# Redesigning a nanobody against an NmrA-like protein

The target, an NmrA-like family protein from Paenibacillaceae: MIIVTGANGKLGRAVVEQLLDRVPAEQIGVSVRDPNQAQELQGRGVRVRRGDFDDAESLHRAFEGASQVLIVSAGIMGEAGIPHGIRQHQAAIDAAKQAGASQVLYTSHMGSSPTSPFAPMIHHAATEELLQASGMAFTSLRNGYYAASVLMLIG

The starting binder, a nanobody (VHH): EVQLVESGGGTVQPGGSLRLSCEVSGTIGRMIYMGWDRQAPGKQRELVATIFSSGTTLYADSVKGRFAISRDKDKNTVYLEMNNLKPEDTAVYYCDVLTLDRRTGEITKSWGQGTQVTVSS

Modelled complex:
């Protein structure tokens, strides 16, 4: 099963829509903070589960049966948000590893904060360090490159 | 508990150079990155340079080409080579570290007390 996080956001939803054109809906799961905003996807046969990066138990349930996971970056608010954002990504990486995922994709939309472009760059680079340390195969895609994400998930 | 001790600050003329050092000690989990922030009078604290455990480095645009961050893994020390210093570089410089406690999963960012850099004629 392919799991997509952040499917209520622009990038995550675009990935799910493209996957629906290429694979059966029952092979797609979404991990979203508010399942009520993904009811349309559920009506199309997509598995919808609550997954909150601040709730490790929710991520374990949302990632059940994953063969591949797309982690869409959690946003941060400046430098002060970096430790929390990294903790959020560590929780998602741990859940993907515990699910036995063979591949993790990590991607972000447009990366930069309006007030500090440097802090998002640190956040993404630190996330790549965590992925490398996890021992799972991974690919990091920045700037919302959803077409490449879809090809790598189905490939 | 992590302790950070900065040194190497001082007063220099425009165009001068300084080398900051930061020695990190105490209970240290896995280091994710180390770096330098600065805060000038009346301004917000800003990121200057970061070095990751992999050796990857990142710099603020205002210091690229003039500053170089490095670390000595054996001494648990991070350095900032500051060249072609400008009055705008006048600030208190803080060393920081982000660590992951492998036993608890806790991620903590710690700062030192800071060292003053003054660039004036």
């Amino acid at each position: 099963m392919i799991i997509v996080t952040g499917a209520n956001g622009k990038l995550g939803r675009a990935v799910v829509e493209q996957l629906l054109d290429r694979v059966p809906a029952e092979q797609i799961g979404v991990s979203v903070r508010d399942p009520n905003q993904a009811q349309e996807l559920q009506g199309r046969g997509v598995r919808v589960r609550r997954g909150d990066f601040d709730d490790a138990e929710s991520l374990h349930r949302a990632f059940e049966g994953a063969s591949q996971v797309l982690i869409v970056s959690a946003g941060i608010m400046g430098e002060a948000g970096i430790p929390h954002g990294i903790r959020q990504h560590q929780a998602a990486i741990d859940a993907a590893k515990q699910a036995g995922a063979s591949q993790v994709l990590y991607t972000s939309h447009m990366g930069s904060s309006p007030t500090s472009p440097f802090a998002p760059m640190i956040h993404h680079a630190a996330t790549e360090e965590l992925l490398q340390a996890s021992g799972m195969a991974f690919t990091s895609l920045r700037n919302g490159y959803y077409a490449a994400s879809v090809l790598m998930l189905i490939g | 508990e992590v302790q950070l001790v900065e040194s190497g600050g001082g007063t220099v003329q425009p165009g001068g150079s300084l080398r900051l050092s930061c020695e990190v000690s105490g209970t240290i989990g896995r280091m994710i990155y180390m770096g330098w922030d600065r805060q000038a009078p009346g301004k917000q604290r800003e990121l200057v340079a970061t070095i990751f455990s992999s050796g990857t480095t990142l710099y603020a645009d205002s210091v690229k080409g003039r500053f170089a961050i490095s670390r000595d893994k054996d001494k648990n020390t991070v350095y900032l080579e500051m060249n072609n210093l400008k009055p705008e570089d006048t600030a208190v410089y803080y060393c920081d570290v982000l660590t992951l406690d492998r036993r608890t999963g806790e991620i903590t960012k710690s700062w030192g007390q800071g060292t003053q850099v003054t660039v004036s004629s």

The site is helical, with nonpolar target residues such as Ile86, Phe118, Met121 and Ile122 alongside charged Glu79, Arg87, Glu128 and Glu129. The binder, numbered sequentially, meets it with all three CDR loops and some framework. Every structure and binding outcome here is computed, not measured.

## T56R

Would the T56R variant bind the target more weakly or strongly than the starting design?

More strongly, the model predicts. In CDR2, Thr56 has no steady contact, whereas Arg56 forms salt bridges with target Glu128 and Glu129 and hydrogen-bonds to Ala125's backbone. Reaching these acids probably outweighs the nearby like charge of target Arg142. This becomes the working design.

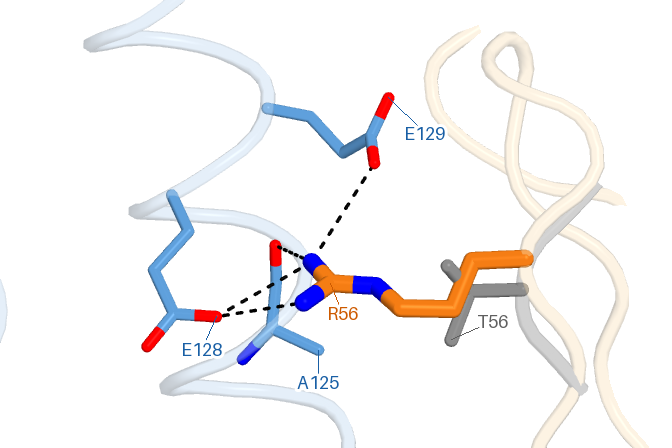
T56R, old side chain gray and new orange, with target Ala125, Glu128 and Glu129 in blue. The close-ups each come from a single predicted structure, whose polar contacts are dashed; some don't hold up in repeat predictions, and the text doesn't count them.

## S54R

With S54R, would the complex be more or less stable?

About equally stable, by prediction. CDR2's Ser54 hydrogen-bonds to target Glu129, while Arg54 instead lies against Glu129 and Gln132, apparently an even trade. Ser54 stays.

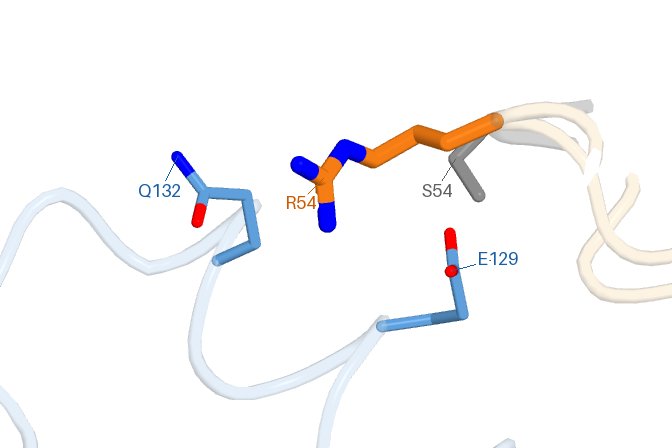
S54R with target Glu129 and Gln132.

## L58F and G105S

How does the L58F, G105S variant bind compared with the working design?

Much the same, in the model. CDR2's Phe58 extends leucine's packing on target Phe118, Met121 and Ile122 to Ala125, but binder Tyr33 and Leu47 lose some packing. CDR3's Ser105, like the glycine, only grazes target Arg87. Neither is kept.

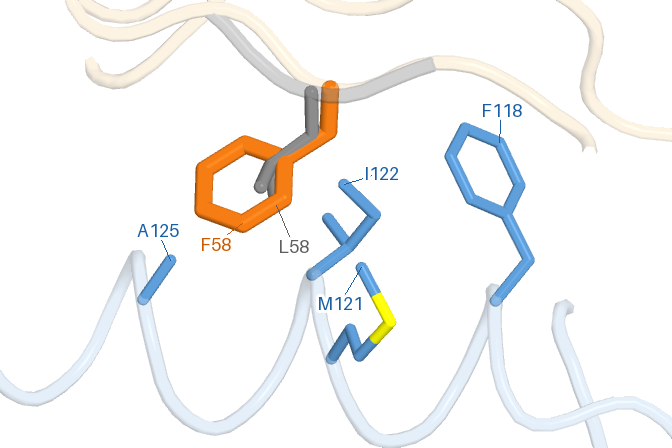
L58F with target Phe118, Met121, Ile122 and Ala125.

## L58D

Does L58D tighten or loosen the modelled complex?

It loosens it greatly. Asp58 keeps Met121 but loses Phe118 and Ile122, and the binder shifts. A short, charged side chain is probably costly against this nonpolar target patch. Leu58 stays.

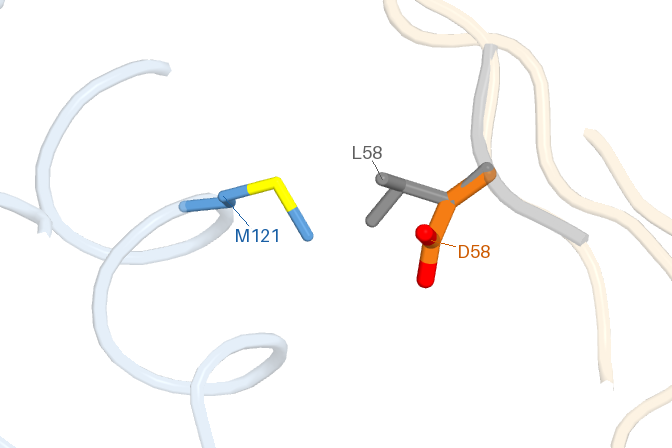
L58D with target Met121, the old binder laid onto the new pose.

## Y33W, T50W and L58F

Do Y33W, T50W and L58F raise, lower or preserve binding?

They sharply lower predicted binding and are dropped. Binder Tyr33 (CDR1), Thr50 (CDR2) and Leu58 all touch target Ile122, so enlarging them together may overcrowd it. The variant has no reliable placement to confirm this.

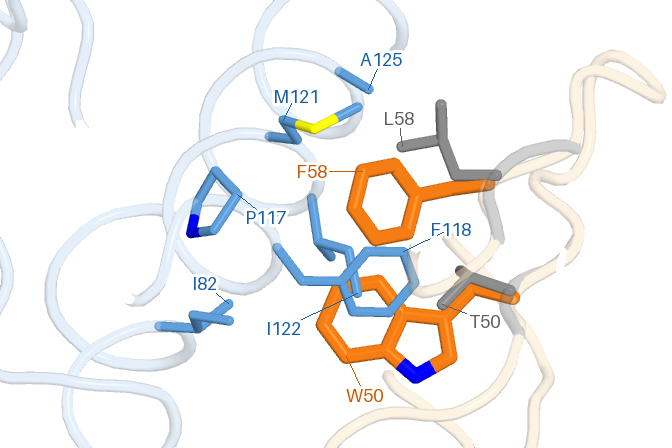
L58F and T50W laid onto the earlier pose, with target Ile82, Pro117, Phe118, Met121, Ile122 and Ala125.

## I32V and S54R

Would I32V with S54R bind more weakly or strongly?

Probably neither; the predictions are roughly equal. In CDR1, the shorter Val32 keeps target Ala126 but loses Leu130. Arg54 trades serine's hydrogen bonds for a salt bridge to target Glu129. The working design stands.

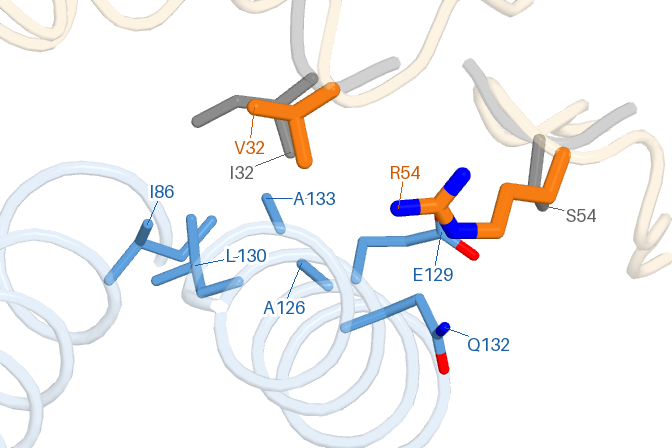
S54R and I32V with target Ile86, Ala126, Glu129, Leu130, Gln132 and Ala133.

## S54R and L58F

If S54R and L58F went in, would the complex be more or less stable?

Less stable, as computed. Arg54 pairs with target Glu129, and Phe58 gains Ala125 but leaves Phe118. Binder Tyr33 and Leu47 also lose packing, so the nonpolar surfaces may fit less well. The pair is set aside.

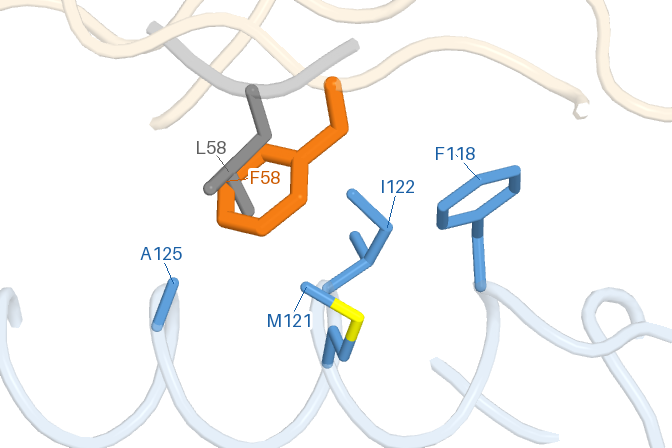
L58F with target Phe118, Met121, Ile122 and Ala125.

## I32V

How does the variant with I32V alone bind?

About as the working design does, the model suggests. Val32 again holds target Ala126 without reaching Leu130, so that contact seems to matter little here. Ile32 stays.

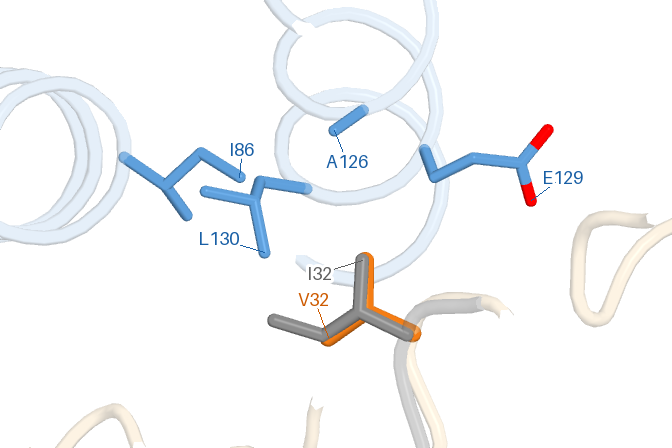
I32V with target Ile86, Ala126, Glu129 and Leu130.

## Y59F

Does Y59F tighten or loosen the complex?

Neither, in the model. At CDR2 position 59, both rings only brush target Phe118, and the tyrosine hydroxyl appears dispensable. The substitution is not adopted.

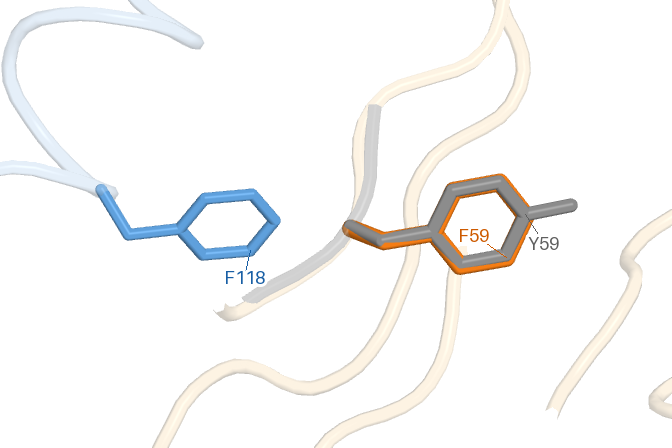
Y59F with target Phe118.

## R56Y, L58Q and L98I

Do R56Y, L58Q and L98I raise, lower or preserve binding?

They roughly preserve predicted binding, but in a different pose. Tyr56 gives up the salt bridges to rest on target Pro114 and Met121, Gln58 leaves the nonpolar patch, and CDR3 residue 98 moves from Pro83 to Phe118 and Ile122. The tie therefore says little about the original pose, and the working design stands.

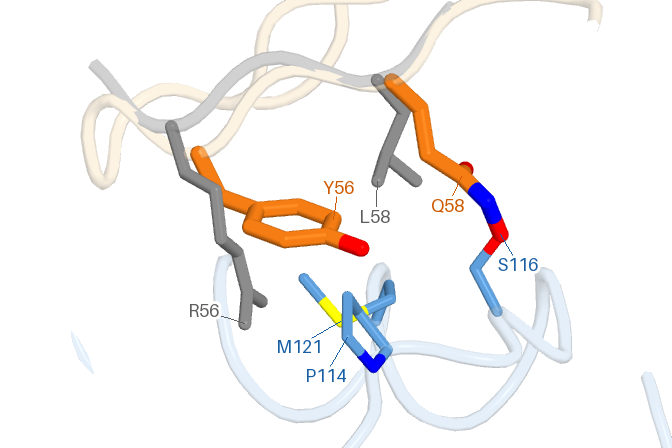
R56Y and L58Q with target Pro114, Ser116 and Met121, the old binder laid onto the new pose.

## S53R, S54R and G105S

Would S53R, S54R and G105S make binding weaker or stronger?

Stronger, by prediction. CDR2's Arg53 loses serine's hydrogen bond and hardly meets target Glu129, while Arg54 forms a salt bridge with it and touches Gln132. Ser105 hydrogen-bonds to target Asp94, and binder Leu100 and Ile107 gain contacts with Gln90 and Arg87. Added positive charge and a better-seated CDR3 may both help, though no substitution can be singled out. All three join the working design.

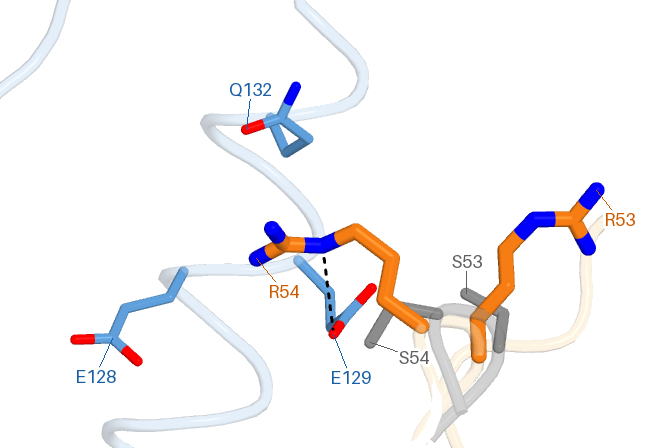
S54R and S53R with target Glu128, Glu129 and Gln132.

## L58F and R102K

With L58F and R102K, would the complex be more or less stable?

More stable, as computed. Phe58 retains target Phe118, Met121 and Ile122 and adds Ala125, though binder Leu47 loses Ile122. Neither arginine nor lysine at CDR3 position 102 makes steady contact. Broader packing is plausible as the cause, but earlier Phe58 designs showed no gain, so the background or Lys102 may matter. Both are carried forward.

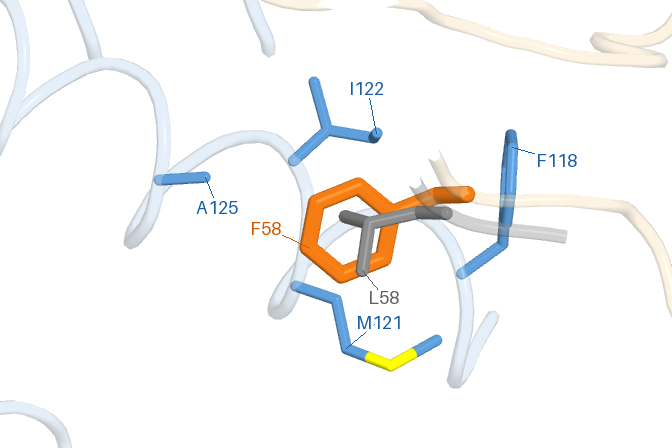
L58F with target Phe118, Met121, Ile122 and Ala125.

## R54K, Y59P and L98F

How does the R54K, Y59P, L98F variant bind?

Far more weakly than the working design, the model predicts. The pose shifts: Lys54 loses target Glu129 and Gln132, Pro59 has no steady contact, and Phe98 leaves Pro83 and Ile86 for Ile122. Proline may distort the backbone, or the ring at 98 may be too bulky. None is kept.

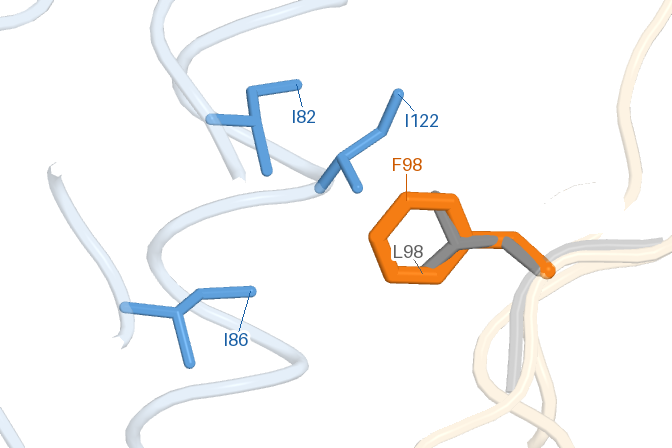
L98F with target Ile82, Ile86 and Ile122, the old binder laid onto the new pose.

## R54S and Y59L

Do R54S and Y59L tighten or loosen the modelled complex?

They loosen it greatly and are dropped. Ser54 hydrogen-bonds to target Glu129 but misses Gln132, Leu59 still only skims Phe118, and binder Arg30, Ile32 and Ile107 lose contacts. Serine and arginine tied earlier at 54, so either arginine now matters more or the ring at 59 supports the binder's shape. The contacts do not settle which.

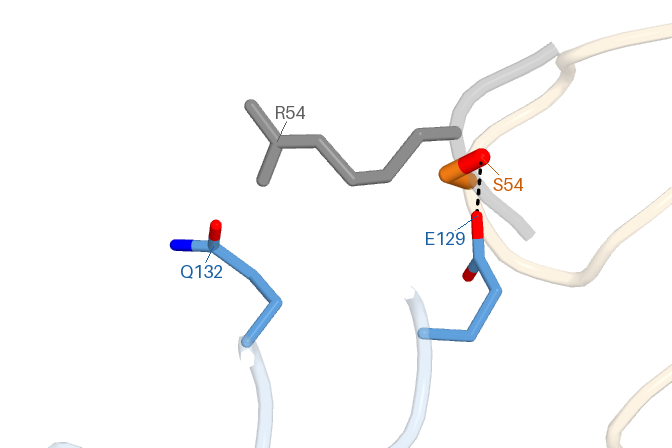
R54S with target Glu129 and Gln132.

## I32L, Y59H and L98A

Do I32L, Y59H and L98A raise, lower or preserve binding?

They lower predicted binding by a wide margin. In a shifted pose, Leu32 trades target Glu129 and Leu130 for Ala125, and neither His59 nor Ala98 makes steady contact. Alanine is probably too short to cover Pro83 and Ile86, though any of the three could contribute. The working design stands.

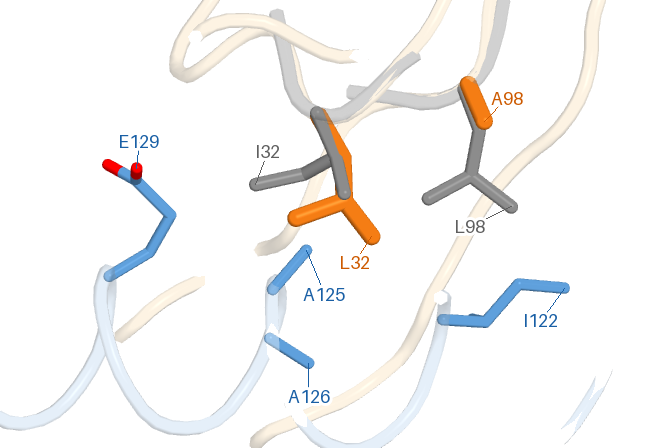
I32L and L98A with target Ile122, Ala125, Ala126 and Glu129, the old binder laid onto the new pose.

## L100M and I107M

Would L100M with I107M bind more weakly or strongly?

Much more weakly, by prediction. In CDR3, Met100 still touches target Gln90, while Met107 adds Pro83 but loses the backbone hydrogen bond to Arg87. CDR1 also sheds packing. Flexible methionines may seat the loop less firmly than branched side chains. Neither is kept.

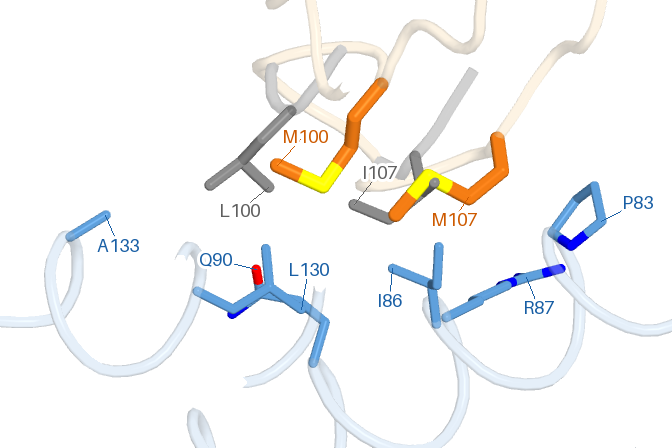
I107M and L100M with target Pro83, Ile86, Arg87, Gln90, Leu130 and Ala133.

## Y33V, R53K and R56F

With Y33V, R53K and R56F, would the complex be more or less stable?

Far less stable in the model, which cannot place the binder with confidence. The substitutions remove Tyr33's ring from target Ile122 and Ala126, and Arg56's charge from Glu128; Arg53 had little contact to lose. The first two losses are plausible causes, but unseparated. All are dropped.

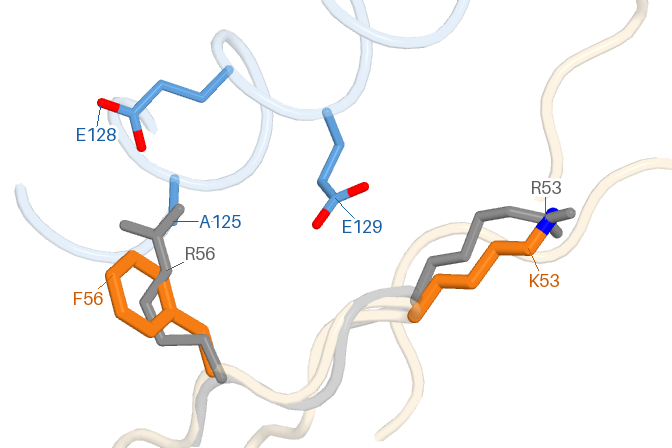
R56F and R53K laid onto the earlier pose, with target Ala125, Glu128 and Glu129.

## The final design

The best design carries S53R, S54R, T56R, L58F, R102K and G105S: EVQLVESGGGTVQPGGSLRLSCEVSGTIGRMIYMGWDRQAPGKQRELVATIFRRGRTFYADSVKGRFAISRDKDKNTVYLEMNNLKPEDTAVYYCDVLTLDKRTSEITKSWGQGTQVTVSS

It is predicted to bind far better than the starting design, with a confidently modelled interface.

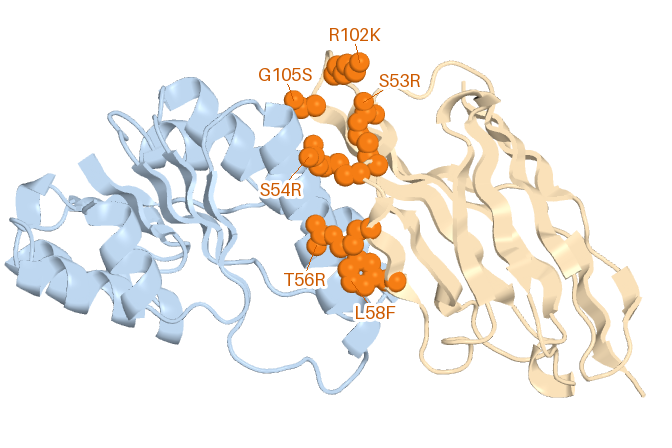
The final complex, target pale blue and binder pale orange, with changed side chains as orange spheres.

## What does this target want from a binder?

The predictions favor positive charge near target Glu128 and Glu129. Binder Arg56 has the clearest support, while Arg53 and Arg54 improve the design only within a group. They also favor nonpolar cover over target Phe118, Met121, Ile122 and Ala126, supplied by binder Tyr33, Leu47, Phe52 and leucine or phenylalanine at 58, with a branched residue at 32.

In CDR3, they favor keeping Leu98, Leu100 and Ile107 against the target helix running from Pro83 to Gln90, with Ser105 able to hydrogen-bond to Asp94.

The predictions argue against aspartate at binder position 58. Less certainly, because the substitutions come in groups, they disfavor crowding target Ile122 with tryptophans, markedly resizing binder residue 33 or 98, placing methionines at both 100 and 107, and replacing Tyr59 with proline, leucine or histidine.